Substitutions in a minibinder against a Chryseobacterium DUF2059 protein

The site on this DUF2059 domain-containing protein from Chryseobacterium poses a problem of mixed chemistry. Its mostly helical surface sets methionines, isoleucines and aromatic rings beside glutamates and a partly polar loop. A binder has to cover nonpolar side chains while leaving the polar groups with either water or a new partner.

Target sequence: MRKLTIIVSLFAGTFAFSQASEAKVRELIKITGADKMAIAGMQQSIPEIKKESPNISDEFWSEFMAEVTTDRITEMYIPIYSKYYTESEVDELIRFYKSPIGQKTLAVLPTIMKESVEAGQKMGREITIKVKEKLDKKAGYQSPPPPMPEKNK

The starting design is a 67-residue minibinder with two helices: SLLAYQAQQLAIKIFLAAVTEVVVEMQAARGEYGEEKRERARRRLRRMREEAERRLDELEEIAREAQ

Predicted starting complex, target first:
């Protein structure tokens, strides 16, 4: 315990010089709305989950989501962000997201994703038609094989 | 980024599937009815979670290769 405590203290000290503070990470989460987006994403996913577990009541999910507050999400995110970002990096992100282009980025991302799915579906149909035509031509270009024992296939 | 958005959606699915698996186990421990239905639900939820985990791993690999 004492040897482990000393080792943890040395790492914590070094990590504290480079890692983002709780206060800065909390500010970043609030500016980006990461906490609210997580809750919205969970609400949007519940109908699919319900199909896999029909014996779980609507009341359970209602009470579960009532417990998933923005504060709980934020407290969960803080140590994760601090692990990967320094204080100065979080400051840069905050400055970006406060800027007009940063605000636009946050506002349009869901719409871009939706339009990208729709565009991808269109492209997928077009590629499927092209590939099917290509493969149909290859079936017509096959060299005659040696006489085959199964002519009725 | 679009990659980060997709990863978040997969992480949410993994989380909710895991929560649901726990609830199904608790229901099975309390109730004896529908045991085969509950076992089927457990398998489907595990499959859903594992698929989302595989897709998340693929996104992480894409991000790593882009560096």

All structures and binding outcomes here are computed, and none is measured. Each variant is made from the best design so far, called the parent, and compared with it. Substitutions are always in the binder.

1. T20K replaces a threonine that rests against target Ile49, Ile56 and Trp61, while R38K changes a residue with no steady target contact. Predicted binding drops sharply, and the parent stays. The variant cannot be placed on the target with confidence. A long, charged lysine among nonpolar residues is the likelier cause, though the two substitutions are not separated.

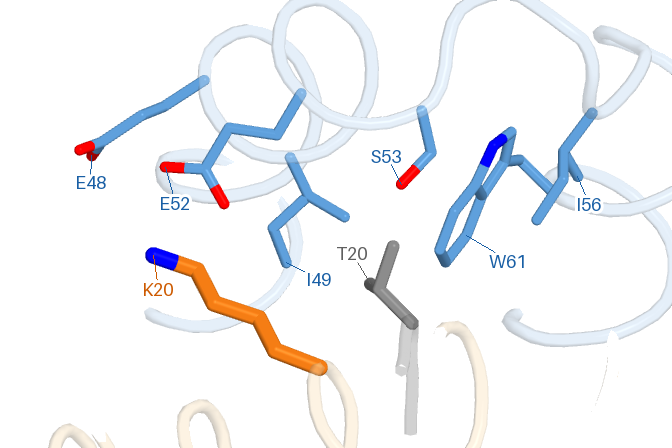
T20K is shown with the old side chain in gray, the new one in orange, and target residues including Ile49, Ile56 and Trp61 in blue. Throughout, dashed lines are the polar contacts of just the one model drawn; the text follows the consensus of the predictions, so the two can differ.

2. L16S changes a leucine lying against target Met42, Ser45 and Ile49. Once it is made, the binder is expected to grip far more loosely than the parent. No reliable bound arrangement emerges. Serine is small and polar, so it probably leaves bare the nonpolar surface that leucine covers.

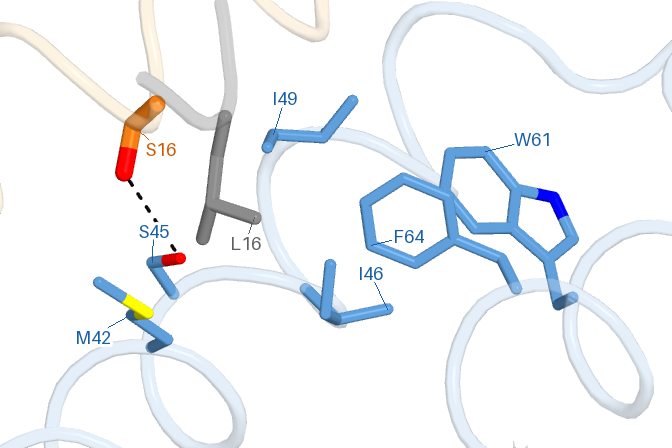
L16S is shown with target Met42, Ser45 and Ile49.

3. Q6M replaces a glutamine that touches target Met113. The predicted change in binding is essentially none, and the parent is kept. Met6 touches the same residue, and binder Val19 gains contact with target Trp61. Extra nonpolar character at position 6 seems to offer little.

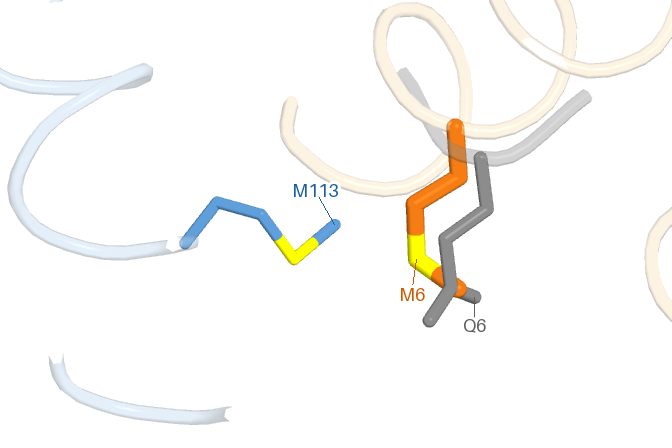
Q6M is shown beside target Met113.

4. L16Q alters the leucine on target Met42, Ser45 and Ile49, and R44Y removes an arginine that forms a salt bridge with target Glu52. Following both, the modelled complex is much less stable and has no dependable geometry. Either could be responsible, although the serine result suggests that a polar residue at position 16 is costly in itself.

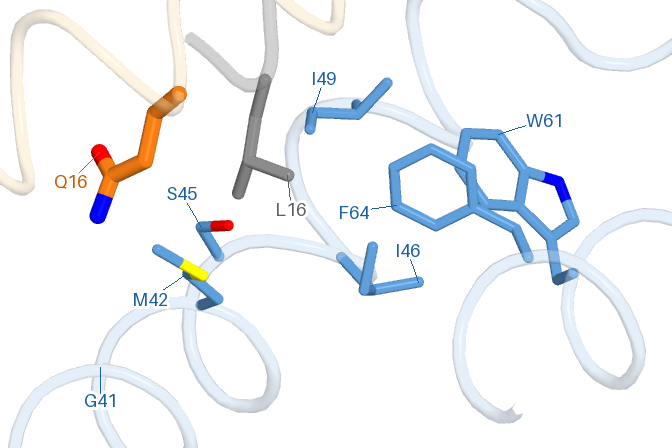
L16Q is shown among target Met42, Ser45, Ile49 and their neighbours.

5. Q6K changes the glutamine beside target Met113, and F15Y adds a hydroxyl to the ring that meets target Met42 and Phe64. Computed binding falls steeply, leaving no trustworthy placement. Burying a hydroxyl without a partner could explain this, as could a charge next to methionine, and the pair does not distinguish them.

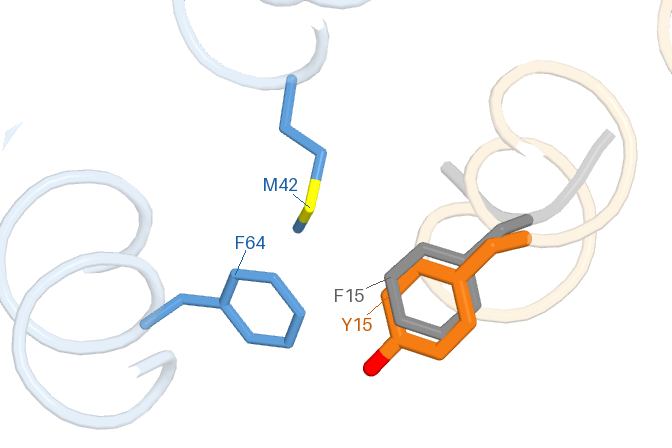
F15Y is laid onto the parent's pose beside target Met42 and Phe64.

6. I12Y replaces the isoleucine seated on target Gly41 and Met42. With this substitution, the binder is predicted to hold more loosely than the parent. Its bound position is uncertain. Glycine lets a neighbouring helix approach closely, and tyrosine may be too bulky for that space.

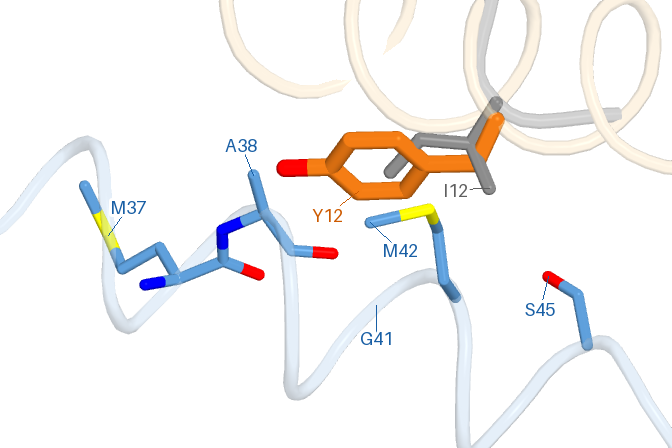
I12Y is shown with target Ala38, Gly41 and Met42.

7. I12K puts lysine at the same contact with target Gly41 and Met42. The predicted effect on binding is a large decrease, again without a credible complex. This patch offers no countercharge, so stripping water from lysine plausibly costs more than accommodating tyrosine.

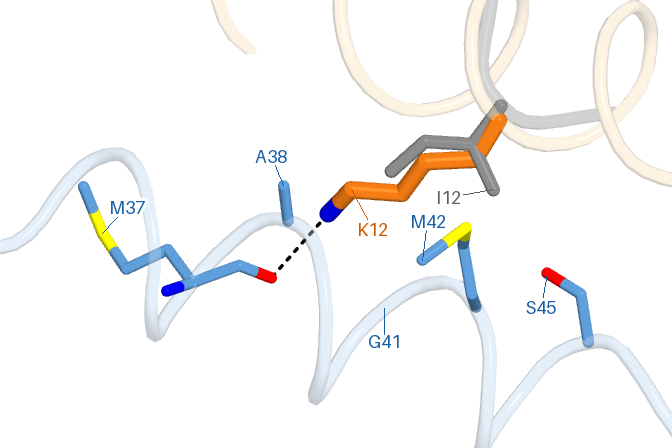
I12K is shown with target Ala38, Gly41 and Met42.

8. R38I and A66M change two residues of the binder's second helix, neither in steady contact with the target. Following these substitutions, the complex is predicted to be far more stable, and the variant becomes the parent. Neither new side chain makes a steady contact, but binder Tyr33 gains a hydrogen bond to the backbone of target Asn55. The benefit may come indirectly through the binder's shape, and cannot be assigned to either substitution.

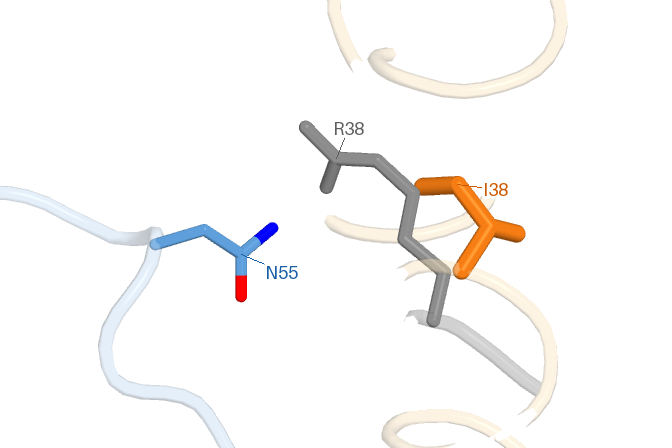
R38I is shown with target Asn55.

9. K37V replaces a lysine that has no lasting contact with the target. Predicted binding stays level, so the parent is retained. Val37 grazes target Asn55, while binder Leu45 loses contact with target Glu52. These differences appear to be minor or to cancel.

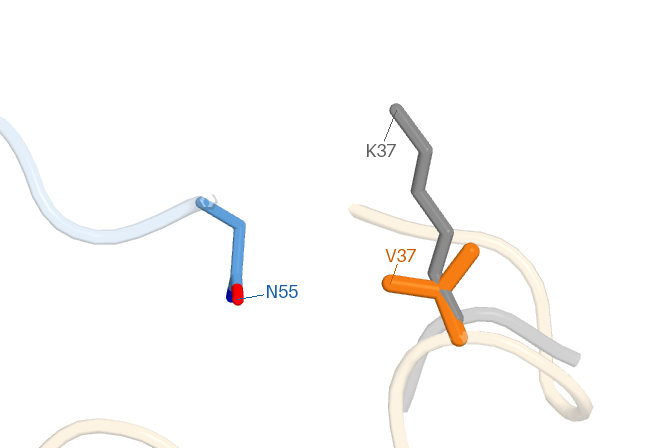
K37V is shown beside target Asn55.

10. A41K lengthens an alanine that only brushes target Glu52. Once it is made, the binder is expected to grip more loosely than the parent. Lys41 forms a hydrogen bond with target Asn55, but binder Tyr33 loses its bond to that residue's backbone. Packing is also lost between binder Thr20 and target Ile49, and between binder Arg44 and target Glu52. The longer side chain seems to disturb more than it adds.

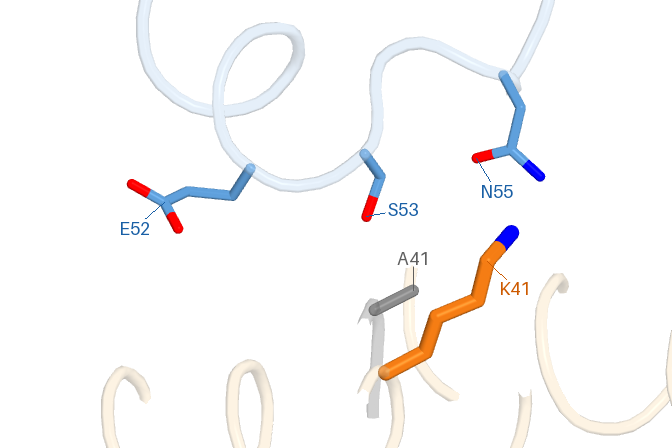
A41K is shown with target Glu52, Ser53 and Asn55.

11. Y5M changes a tyrosine touching target Met113, and I12H changes the isoleucine on target Gly41 and Met42. The computed change in binding is a large decrease. Both new residues keep those partners, with Met5 also reaching target Leu109 and His12 reaching target Ala38, so these contacts alone do not explain the loss. Burial of a polar histidine would fit the other results at position 12, but Y5M may contribute.

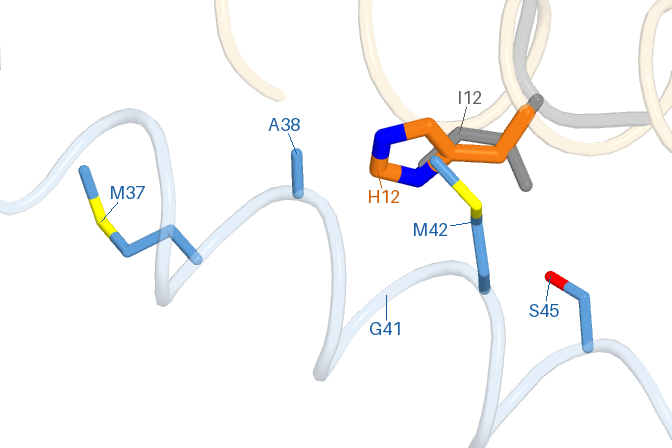
I12H is shown with target Ala38, Gly41 and Met42.

12. V22M is combined with K37V, at two positions lacking steady target contacts. With both in place, the modelled complex is more stable, and this variant becomes the parent. Met22 makes no steady contact, and Val37 lightly touches target Asn55. Since K37V alone is neutral on the same parent, the gain probably comes from Met22 or the combination, for reasons the contacts do not reveal.

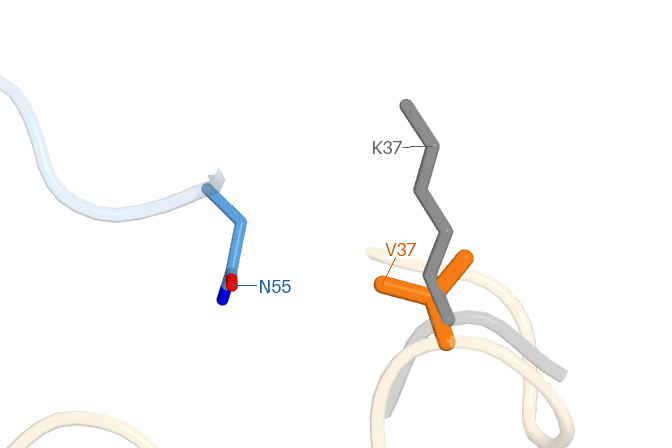
K37V, one substitution of the pair, is shown beside target Asn55.

13. Y5I replaces the tyrosine on target Met113, and V23E replaces a valine nestled against target Ile56 and Phe60. Given these substitutions, predicted binding drops heavily, and no convincing complex forms. A carboxylate against two nonpolar side chains is a likely penalty, though losing the tyrosine may also matter.

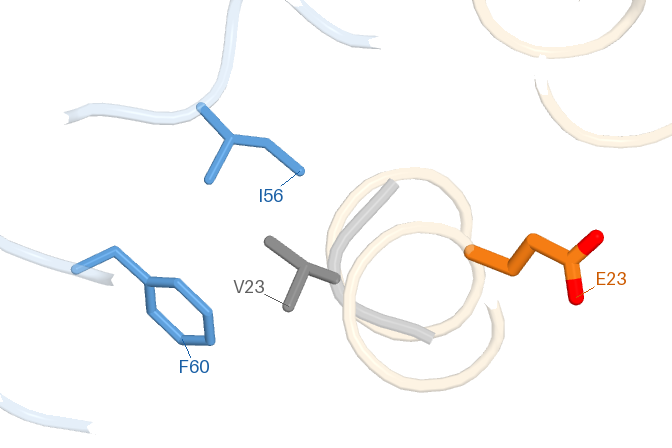
V23E is laid onto the parent's pose beside target Ile56 and Phe60.

14. L2S shortens a leucine touching target Leu109 and Met113, and K13G removes the lysine that pairs with target Glu48. After both, the binder is predicted to hold far more loosely than the parent. Its placement is unresolved. Lost nonpolar contact, a lost salt bridge and glycine's tendency to loosen helices could each play a part.

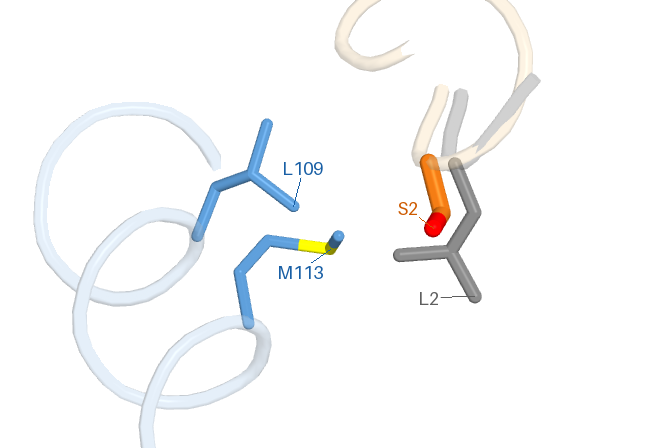
L2S is laid onto the parent's pose beside target Leu109 and Met113.

15. T20A trims the threonine that meets target Ile49, Ile56 and Trp61. The predicted change in binding is an increase, and the variant becomes the parent. Ala20 touches only target Trp61, while binder Val19 gains target Phe60 and binder Leu45 shifts from target Glu52 to Ser53. Alanine may let the helix settle better, and it also favors helical structure and has no hydroxyl to bury.

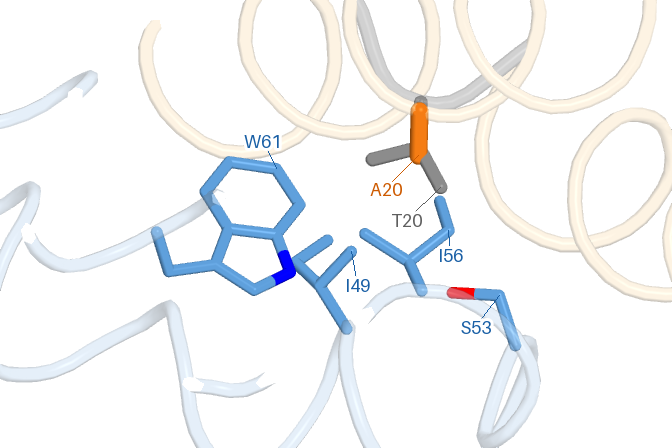
T20A is shown with target Ile49, Ile56 and Trp61.

16. F15Y alters the ring on target Met42 and Phe64, and A20K replaces the alanine on target Trp61. Following these substitutions, the computed complex is much less stable, with no well-defined arrangement. Both bring polar groups to a nonpolar surface. Each also appears in an earlier pair that fares badly, which casts suspicion on both without isolating either.

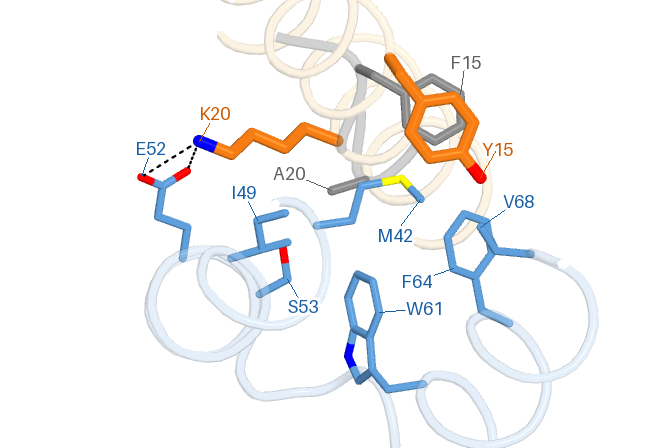
A20K and F15Y are shown with target Met42, Ile49, Trp61 and Phe64.

17. L45R replaces a leucine resting on target Ser53. Predicted binding drops sharply. Yet Arg45 forms a salt bridge with target Glu52 and hydrogen bonds to that residue's backbone and to target Ser53, while binder Val37 loses target Asn55. The contacts do not readily explain so large a loss. The new bonds may fail to repay the cost of taking arginine out of water.

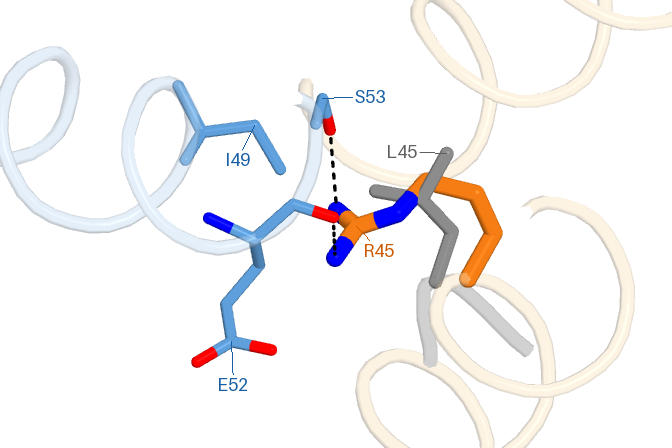
L45R is shown with target Ile49, Glu52 and Ser53.

18. A20V enlarges the alanine facing target Trp61. Once it is made, the binder is expected to grip less tightly than the parent. Val20 reaches target Ile49, Ile56 and Trp61, as threonine does, but binder Val19 loses target Trp61 and binder Val37 loses target Asn55. Valine resembles threonine in shape and has no hydroxyl, so bulk or branching is probably the drawback they share.

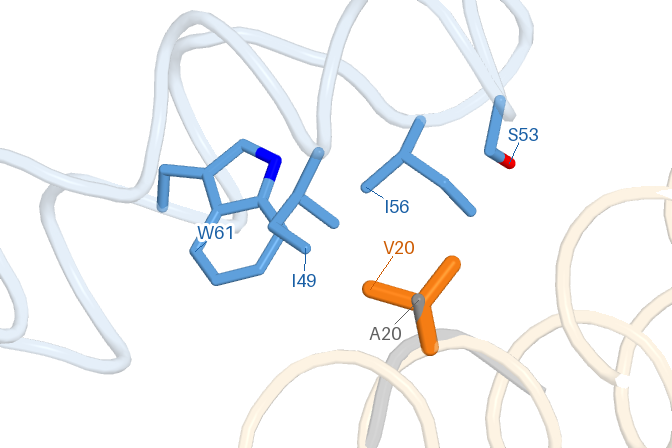
A20V is shown with target Ile49, Ile56 and Trp61.

19. Q9M changes a glutamine that skims target Gly41 and Ser45, and M48L changes a methionine lying across target Glu48, Ile49 and Glu52. The predicted change in binding is negligible, and the parent stays. Met9 settles on target Gly41, while Leu48 retains only target Glu48. A gain may offset a loss, or neither may matter much.

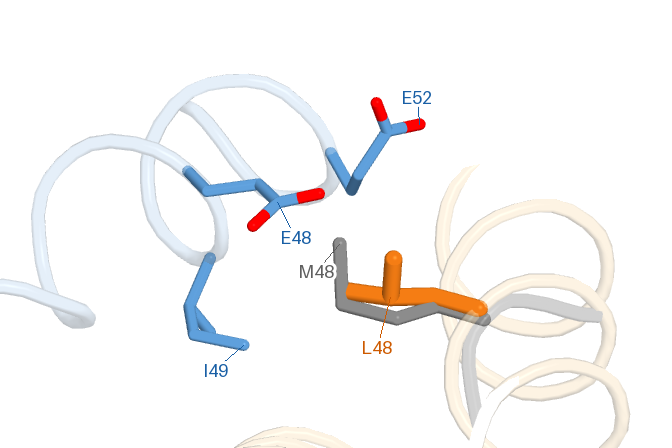
M48L is shown with target Glu48, Ile49 and Glu52.

The best design is variant 15, which carries T20A, V22M, K37V, R38I and A66M. It is predicted to bind far better than the start, and its interface is modelled with confidence.

Final sequence: SLLAYQAQQLAIKIFLAAVAEMVVEMQAARGEYGEEVIERARRRLRRMREEAERRLDELEEIAREMQ

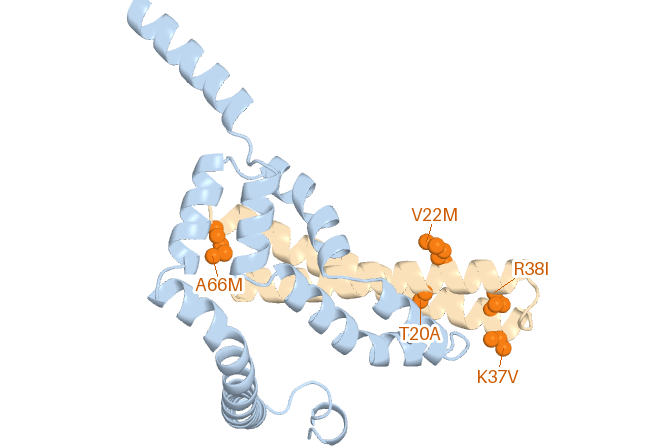
The final complex is shown with the target in pale blue, the binder in pale orange, and side chains that differ from the start as orange spheres.

The predictions favor a binder whose first helix presents a closely fitted nonpolar face. At its centre, binder Ile12 covers target Gly41 and Met42, binder Phe15 meets target Met42 and Phe64, and binder Leu16 spans target Met42, Ser45 and Ile49. Binder Val19 and Val23 extend this face over target Ile56, Phe60, Trp61 and Phe64. Position 20 does best when small, with alanine preferred to threonine or valine. The evidence is clearest at positions 12, 16 and 20, where single substitutions isolate the effect.

Around that face, the favored design keeps binder Leu2 and Tyr5 against target Met113, salt bridges from binder Lys13 and Arg44 to target Glu48 and Glu52 respectively, and hydrogen bonds from binder Gln27 and Tyr33 to target Asn55. Binder Met22, Ile38 and Met66 are worth retaining, although their individual roles are unresolved. The predictions argue against charged or polar groups on the central face, extra bulk at positions 12 and 20, and long basic side chains at positions 41 and 45, even where these add hydrogen bonds.